# Editing a minibinder against D-aminoacyl-tRNA deacylase 2-like

The target is D-aminoacyl-tRNA deacylase 2-like, from Enteropneusta.

Target sequence: MERDPTTHSSKLGSRARVVVQQCTAARVKSSVVAGDPVQFLEIKEGMVVYVCFLKECTKEVLSKIVRAVLYVRYLRAKDGKRVSVLELPGDVLIVPQSTLGGIRKKRHVSYNYNINKAEACELYREFVEMCRREVMSTEETTCHVRGGNYDNKYEDMHIETGRVGLMTHVLDF

Starting binder: MSDEIKVVRVEIEEDGEKKRYNVLVFLDEDGEIVEARNLFSEDEFDLEDLLKNATVLSESPSVRFD

Here is the predicted structure of the unmutated complex.
């Protein structure tokens, strides 16, 4: 139906929201259980991807997200041209962020449209795996996809953007 | 039509240190800010303080798919 990055905006029809932030380096602390030894998920140049699944999200939507994250030219190369993360080339750090699913209701924000936790965990696991498979299929050996589980504890995100001009984009599916 | 959310990267000086944040901003239909949160930690910003103290570092173009 739609592969076009420009669509009609319907806040009630949104199925997923993603934020991409270009970085020169990023890391986040991750643990399976609070109090477990901390592991760092870390990338150098590339992008940080925050993802939220809404109730209408399906596995078909995941394919759209994967392609948008990896192939659309959101990033700015050193020569100023727009490139995809694969063309940069760069790494991808994925973290879940349910706050992206907020829908404004008058003067407050409702999170009732987020998909339930069990489904979010499964969609997230599949999304990260799909990104990894897609990278491997493109023969791009320098792109690494870093991500943990949906319900890991994530703390202390650090993102270095270097000079001015690094990009942040909100993607709506 | 205005976007329902935006993300802006900002810099705020706190006690002589400059710190950078990705700020998730929720907008009403008139484009007025309803709520702003740290994108990662989800901590809410006081809107008056944010508008007074933050320097915007980058724009957040919206891209819609379907």
């Amino acid at each position: 139906m739609e592969r076009d990055p420009t669509t009609h905006s319907s806040k009630l029809g949104s199925r997923a929201r993603v934020v991409v932030q270009q970085c020169t380096a990023a890391r986040v602390k991750s643990s399976v259980v609070a109090g477990d030894p901390v592991q760092f998920l870390e990338i150098k140049e590339g992008m940080v991807v925050y993802v939220c699944f809404l109730k209408e999200c399906t596995k078909e939507v995941l394919s759209k997200i994967v392609r948008a994250v990896l192939y659309v030219r959101y990033l700015r190369a050193k020569d100023g041209k727009r490139v995809s993360v694969l063309e940069l080339p760069g790494d991808v750090l994925i973290v879940p962020q349910s706050t992206l699913g907020g829908i404004r209701k008058k003067r407050h924000v409702s999170y009732n449209y987020n998909i339930n936790k069990a489904e979010a965990c499964e969609l997230y696991r599949e999304f990260v795996e799909m990104c990894r498979r897609e990278v491997m299929s493109t023969e791009e050996t320098t792109c690494h996809v870093r991500g943990g589980n949906y319900d890991n504890k994530y703390e202390d995100m650090h993102i270095e953007t270097g000079r001015v001009g690094l990009m942040t984009h909100v993607l709506d599916f | 039509m205005s976007d329902e959310i935006k993300v802006v990267r900002v810099e705020i000086e706190e006690d002589g240190e400059k710190k950078r944040y990705n700020v998730l901003v929720f907008l009403d239909e008139d484009g007025e800010i309803v709520e702003a949160r740290n994108l990662f930690s989800e901590d809410e910003f006081d809107l008056e303080d944010l508008l007074k103290n933050a320097t915007v570092l980058s724009e957040s173009p919206s891209v819609r798919f379907d």

Every structure here is predicted, and every binding outcome is computed from those structures rather than measured.

## Val34→Leu/Val63→Glu

Q: Binder Val34 lies against target Arg104, Arg107 and His108, while Val63 touches target Leu171 and pairs its backbone with Val170 and Asp172. What do leucine and glutamate do here?

A: Predicted affinity rises, and this mutant becomes the working design, the base for further edits. Leu34 contacts target Arg107 and Val109; Glu63 keeps the pairing and hydrogen-bonds to target Tyr74. The binder's backbone also gains bonds to target Arg104, though Glu29 loses its salt bridge there. Either edit could be responsible.

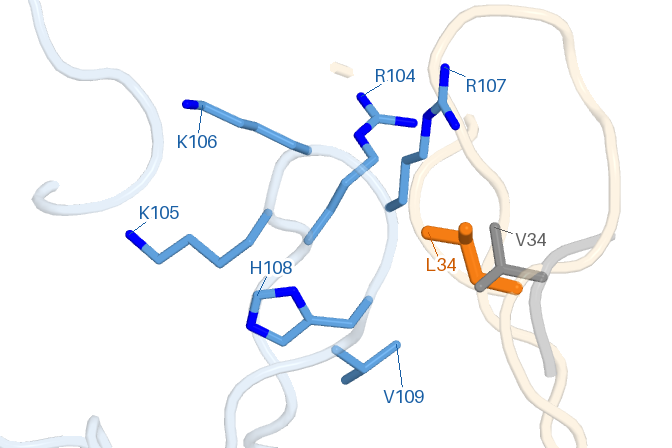
Val34→Leu beside target residues Arg104 to Val109, with the old side chain gray, the new one orange and the target blue. In every panel, a dashed line is a polar contact in that particular model; only those that persist from model to model count as bonds in the text.

## Val7→Gln/Pro61→Leu

Q: Binder Val7 rests on target Val19, Thr168 and Val170; Pro61 touches target His169 and bonds to Val170's backbone. How do glutamine and leucine fare?

A: Predicted affinity falls sharply, and the binder cannot be placed reliably. A polar amide may suit the valine-rich patch poorly, but the edits are not tested separately.

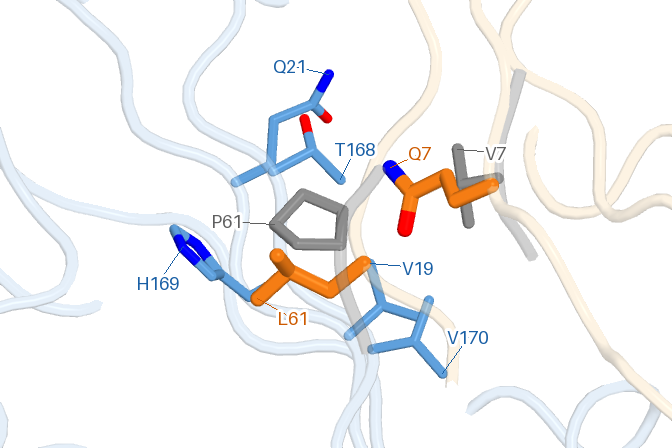
Val7→Gln/Pro61→Leu laid onto the earlier pose, near target Val19, Thr168, His169 and Val170.

## Leu27→Asp/Asp28→Tyr

Q: Binder Leu27 and Asp28 both hydrogen-bond to target Arg104 through their backbones. What if they become aspartate and tyrosine?

A: There is a large fall in predicted affinity. Asp27 forms a salt bridge with Arg104, but Tyr28 finds no lasting partner, and binder Glu4 loses hold of that arginine. One charge pair apparently cannot replace the earlier network.

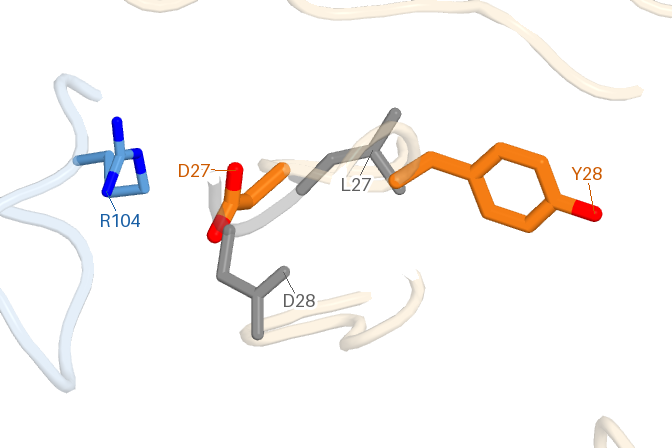
Leu27→Asp/Asp28→Tyr at target Arg104, with the old binder laid onto the new pose.

## Ser58→Pro

Q: Binder Ser58, in a strand, only grazes target Leu166. Does proline matter there?

A: Yes, predicted affinity falls steeply. Pro58 still just brushes Leu166, but the binder shifts, losing contacts with target Val170, Tyr111 and Arg104. Proline lacks a backbone NH and may distort the strand.

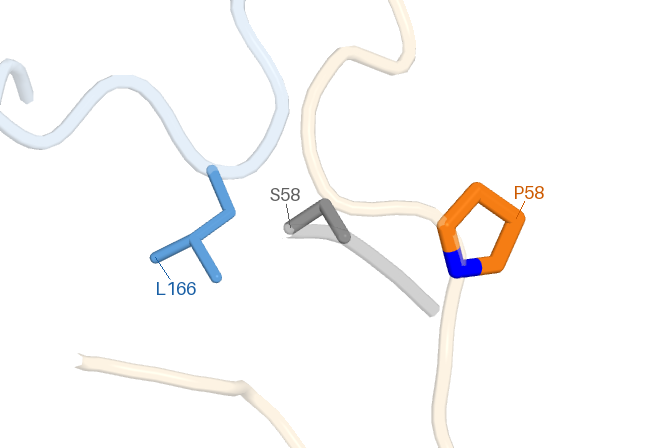
Ser58→Pro beside target Leu166.

## Asp28→His/Arg37→Met

Q: Binder Asp28 bonds through its backbone to target Arg104; Arg37 touches target Thr99 and hydrogen-bonds to Tyr111. What follows from histidine and methionine?

A: Predicted affinity falls a long way. His28 scarcely reaches target Arg104 and Lys106. Met37 keeps Thr99, but both it and binder Glu35 are left without a bond to Tyr111. Losing these polar anchors, and an acid beside a basic loop, probably contributes.

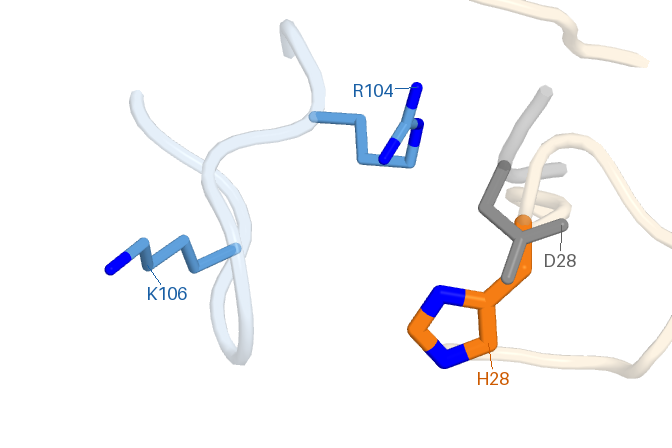
Asp28→His near target Arg104 and Lys106.

## Ile5→Val/Glu42→Gly

Q: Binder Ile5 touches target Arg17 and Val170; Glu42, in a loop, meets target Gln97 and Thr99 and hydrogen-bonds to Ser98. What happens when both shrink?

A: Predicted affinity rises, and both edits enter the working design. Val5 keeps only Arg17, and Gly42 makes little contact. Binder Ser60 and Ser62 gain hydrogen bonds to target Thr168 and Asp172, while Pro61 loses its bond to Val170. Smaller residues may let the binder settle differently.

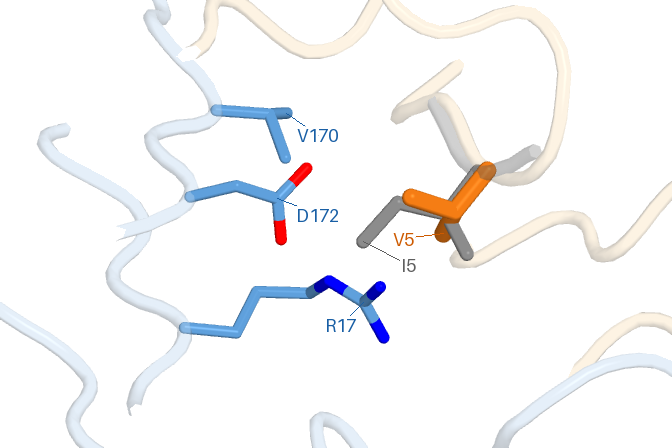
Ile5→Val with target Arg17, Val170 and Asp172.

## Arg9→Asn/Asp66→Trp

Q: Binder Arg9 skims target Thr161, Gly165 and Leu166, and the terminal Asp66 skims target Lys64. What do asparagine and tryptophan change?

A: Predicted affinity holds about level, so neither edit is kept. Asn9 meets target Leu166, and Trp66 covers target Gly13, Ser14 and Phe173 and hydrogen-bonds to Asp172. Binder Ser62 loses its own bond to Asp172, perhaps offsetting the added contact.

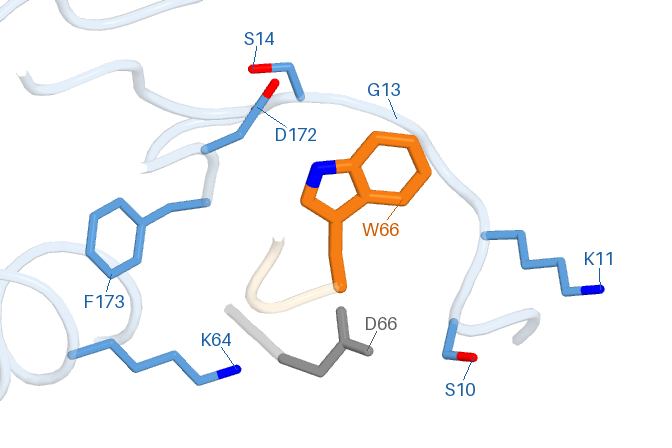
Asp66→Trp near target Gly13, Ser14, Lys64, Asp172 and Phe173.

## Phe40→Leu/Ser58→Ala

Q: Binder Phe40 nestles among target Val28, Tyr50, Tyr154, Glu155 and Met157, its backbone bonded to Gln97. Ser58 lies just within reach of target Leu166. How do leucine and alanine compare?

A: Predicted affinity falls. Leu40 touches target Tyr50, Met157 and Ile159 but loses the Gln97 bond, while Ala58 settles against Leu166. The lost bond could matter, as could removing serine's hydroxyl.

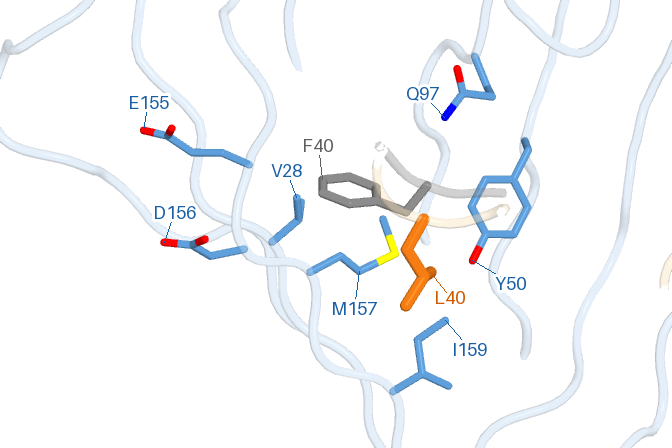
Phe40→Leu among target Val28, Tyr50, Gln97, Met157 and Ile159.

## Ser58→Leu

Q: Binder Ser58 has only that faint contact with target Leu166. What does a larger hydrophobic side chain do?

A: This mutant's predicted affinity falls. Leu58 does contact Leu166, but binder Ser62 again loses its bond to target Asp172. Every replacement for Ser58 has appeared in a losing mutant, suggesting that serine supports the local backbone shape.

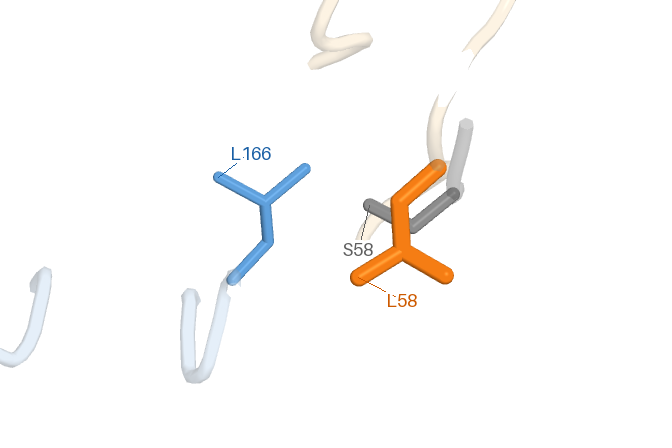
Ser58→Leu next to target Leu166.

## Val7→Ile/Leu34→Gln

Q: Binder Val7 contacts target Val19, Thr168 and Val170, and Leu34 lies along target Arg107, His108 and Val109. What comes of isoleucine and glutamine?

A: The result is a fall in predicted affinity. Ile7 loses Thr168, and Gln34 trades its packing for hydrogen bonds to the backbone of target Lys105 and Lys106. Such exposed bonds compete with water and may be worth less than nonpolar contact, though Ile7 could share the blame.

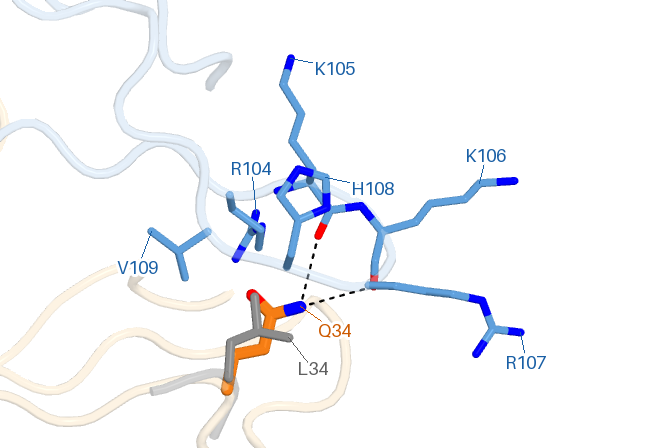
Leu34→Gln along target residues Arg104 to Val109.

## Val5→Ile/Arg37→Tyr

Q: Binder Val5 touches target Arg17, while Arg37 meets target Thr99 and hydrogen-bonds to Tyr111. What if isoleucine returns and tyrosine replaces the arginine?

A: Predicted affinity falls. Both new residues keep the same partners, so their own contacts do not explain it. Nearby, binder Glu35 loses its bond to target Tyr111, and Leu34 leaves target His108.

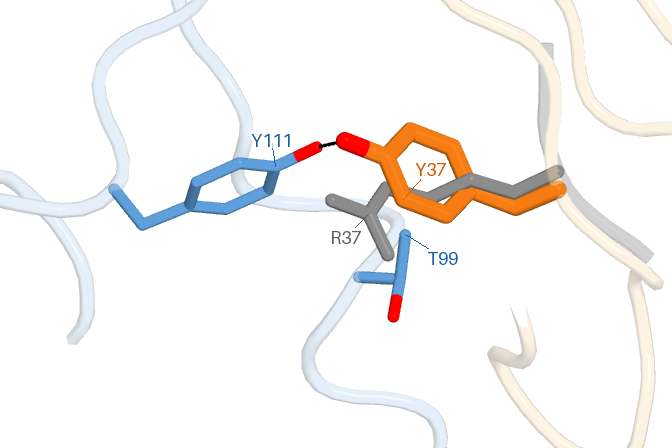
Arg37→Tyr with target Thr99 and Tyr111.

## Pro61→Ile

Q: Binder Pro61, in the last strand, now makes only glancing contact with target Val170. What does isoleucine do?

A: Predicted affinity rises, and Ile61 joins the working design. It forms backbone hydrogen bonds with target Thr168 and Val170 and rests against His169, although binder Ser60 and Ser62 lose their bonds to the target. A free NH and a strand-favoring, branched side chain probably improve the pairing. This also casts suspicion on Gln7 in the earlier Val7→Gln/Pro61→Leu mutant.

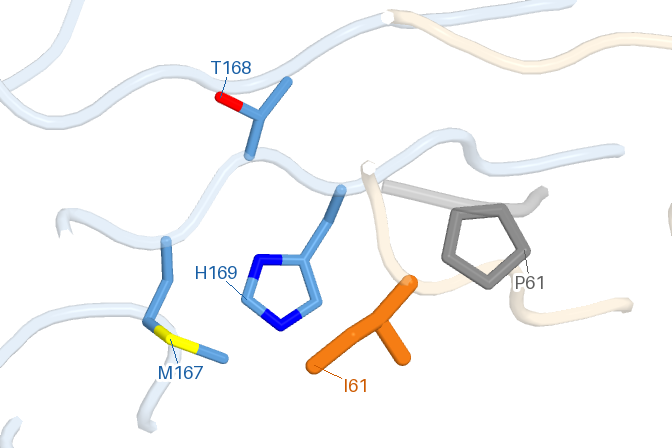
Pro61→Ile beside target Met167, Thr168 and His169, with the old binder laid onto the new pose.

## Phe26→Thr/Phe65→Trp

Q: Binder Phe26 covers target Gly102 and Val109. Phe65 sits against target Ala68, Leu171 and Phe173, its backbone paired with Asp172. How do threonine and tryptophan fare?

A: Predicted affinity hardly moves, and the working design stays. Thr26 keeps only Val109. Trp65 gives up Leu171 but reaches target Val72 and hydrogen-bonds to Tyr74. The edits may be individually neutral, or may cancel.

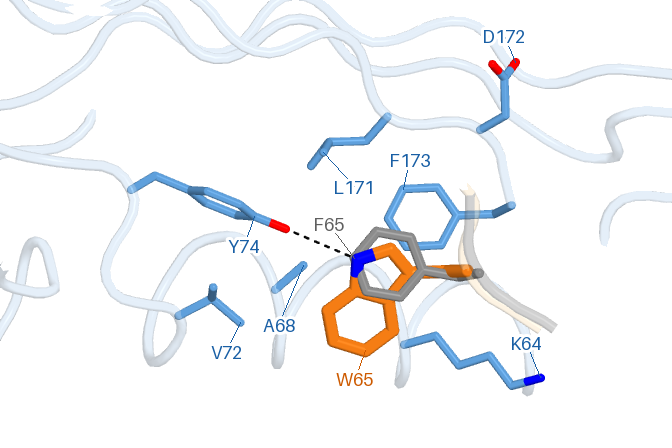
Phe65→Trp among target Ala68, Val72, Tyr74, Leu171 and Phe173.

## Phe40→Lys

Q: Binder Phe40 occupies the site around target Val28, Tyr50, Tyr154 and Met157 and bonds through its backbone to Gln97. What happens with lysine?

A: Predicted affinity is essentially unchanged, so Phe40 remains. Lys40 keeps the Gln97 bond, lies along target Met157 and Ile159, and hydrogen-bonds to Met157's backbone. The ring seems dispensable, and the Gln97 bond, absent with Leu40, may count for more.

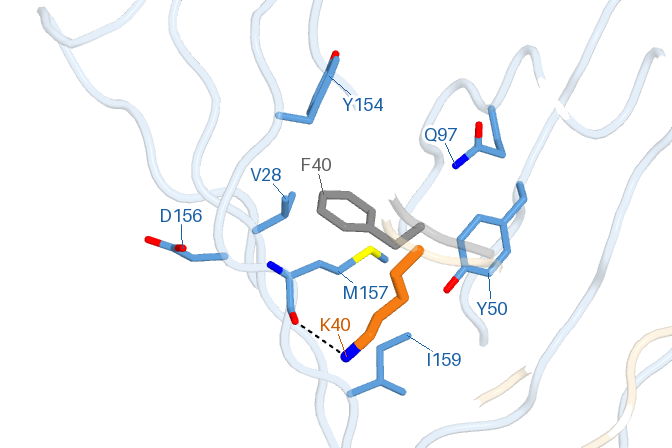
Phe40→Lys near target Tyr50, Gln97, Met157 and Ile159.

## Glu63→Arg

Q: Binder Glu63 hydrogen-bonds to target Tyr74 and pairs its backbone with Val170 and Asp172. What does reversing its charge do?

A: Predicted affinity stays about the same, and Glu63 is retained. Arg63 preserves the pairing and exchanges the Tyr74 bond for contact with target Leu171. The backbone appears to matter more than the charge.

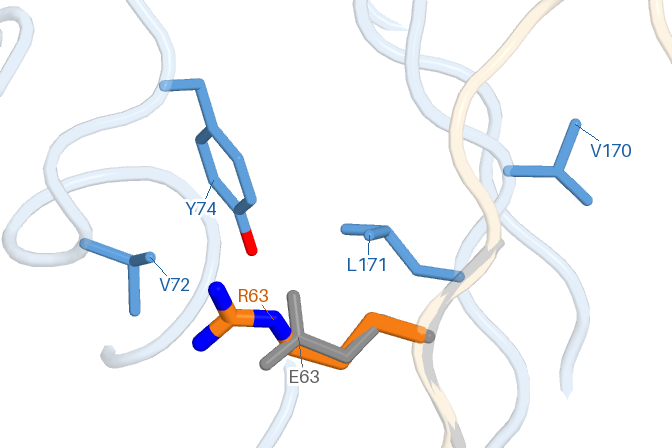
Glu63→Arg with target Val72, Tyr74, Val170 and Leu171.

## Leu24→His

Q: Binder Leu24 leans on target Thr99 and Leu100. How does histidine do in its place?

A: Predicted affinity falls. His24 keeps only Leu100, and binder Glu4 loses its salt bridge to target Arg17. A flat, polar ring probably fits this patch less well than leucine.

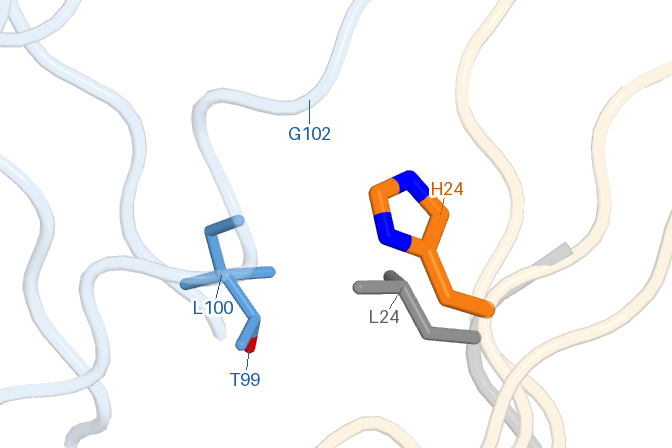
Leu24→His beside target Thr99, Leu100 and Gly102.

## Leu24→Glu/Phe26→Val

Q: Binder Leu24 contacts target Thr99 and Leu100, and Phe26 contacts target Gly102 and Val109. What do glutamate and valine bring?

A: A large fall in predicted affinity follows. Glu24 hydrogen-bonds to Thr99 and to Leu100's backbone, while Val26 keeps only Val109. The binder also loses links to target Arg17, Arg104 and His108. Since a small residue at 26 was tolerated alongside Trp65, partly burying a charge at 24 is the likelier cause.

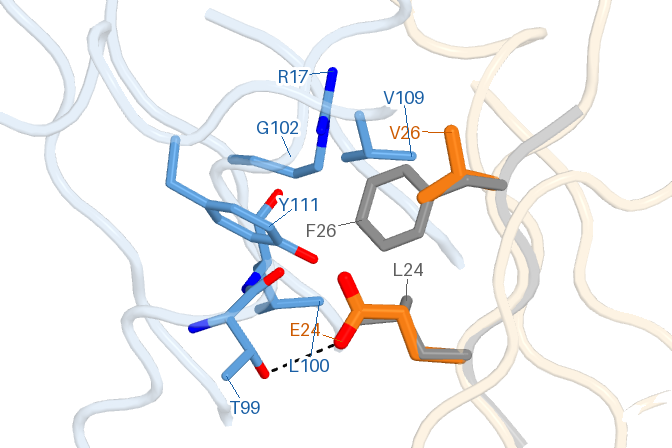
Leu24→Glu/Phe26→Val near target Thr99, Leu100, Gly102 and Val109.

## What this target wants from a binder

The best design carries Ile5→Val/Val34→Leu/Glu42→Gly/Pro61→Ile/Val63→Glu. Its interface is modelled with confidence, and its predicted affinity is far above the starting binder's.

Final binder: MSDEVKVVRVEIEEDGEKKRYNVLVFLDEDGEILEARNLFSGDEFDLEDLLKNATVLSESISERFD

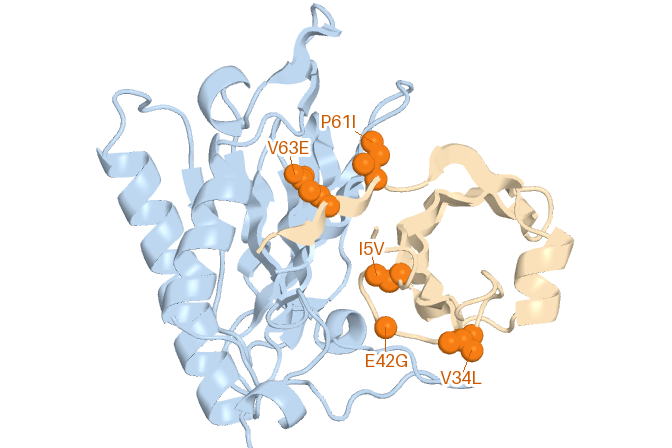
The final complex, with the target pale blue, the binder pale orange and the side chains that differ from the start as orange spheres.

The predictions favor a binder strand whose residues 61, 63 and 65 pair with the target's backbone from Thr168 to Asp172. Isoleucine beats proline at 61, either charge serves at 63, and an aromatic ring suits 65.

They also favor aliphatic binder side chains: Val7 against target Val19 and Thr168, Leu24 against Thr99 and Leu100, and Leu34 along Arg107 to Val109. Small residues at binder positions 5 and 42 are favored as a pair. The polar anchors to preserve run from binder Glu4 to target Arg17, from the backbone of 27 and 28 to Arg104, from Glu35 and Arg37 to Tyr111, and from the backbone of 39 and 40 to Gln97. Position 40 accepts phenylalanine or lysine.

The predictions argue against replacing binder Ser58, especially with proline, and against polar residues at 24. Less certainly, because these edits came in pairs, they disfavor glutamine at 7 or 34 and replacing Asp28 or Arg37.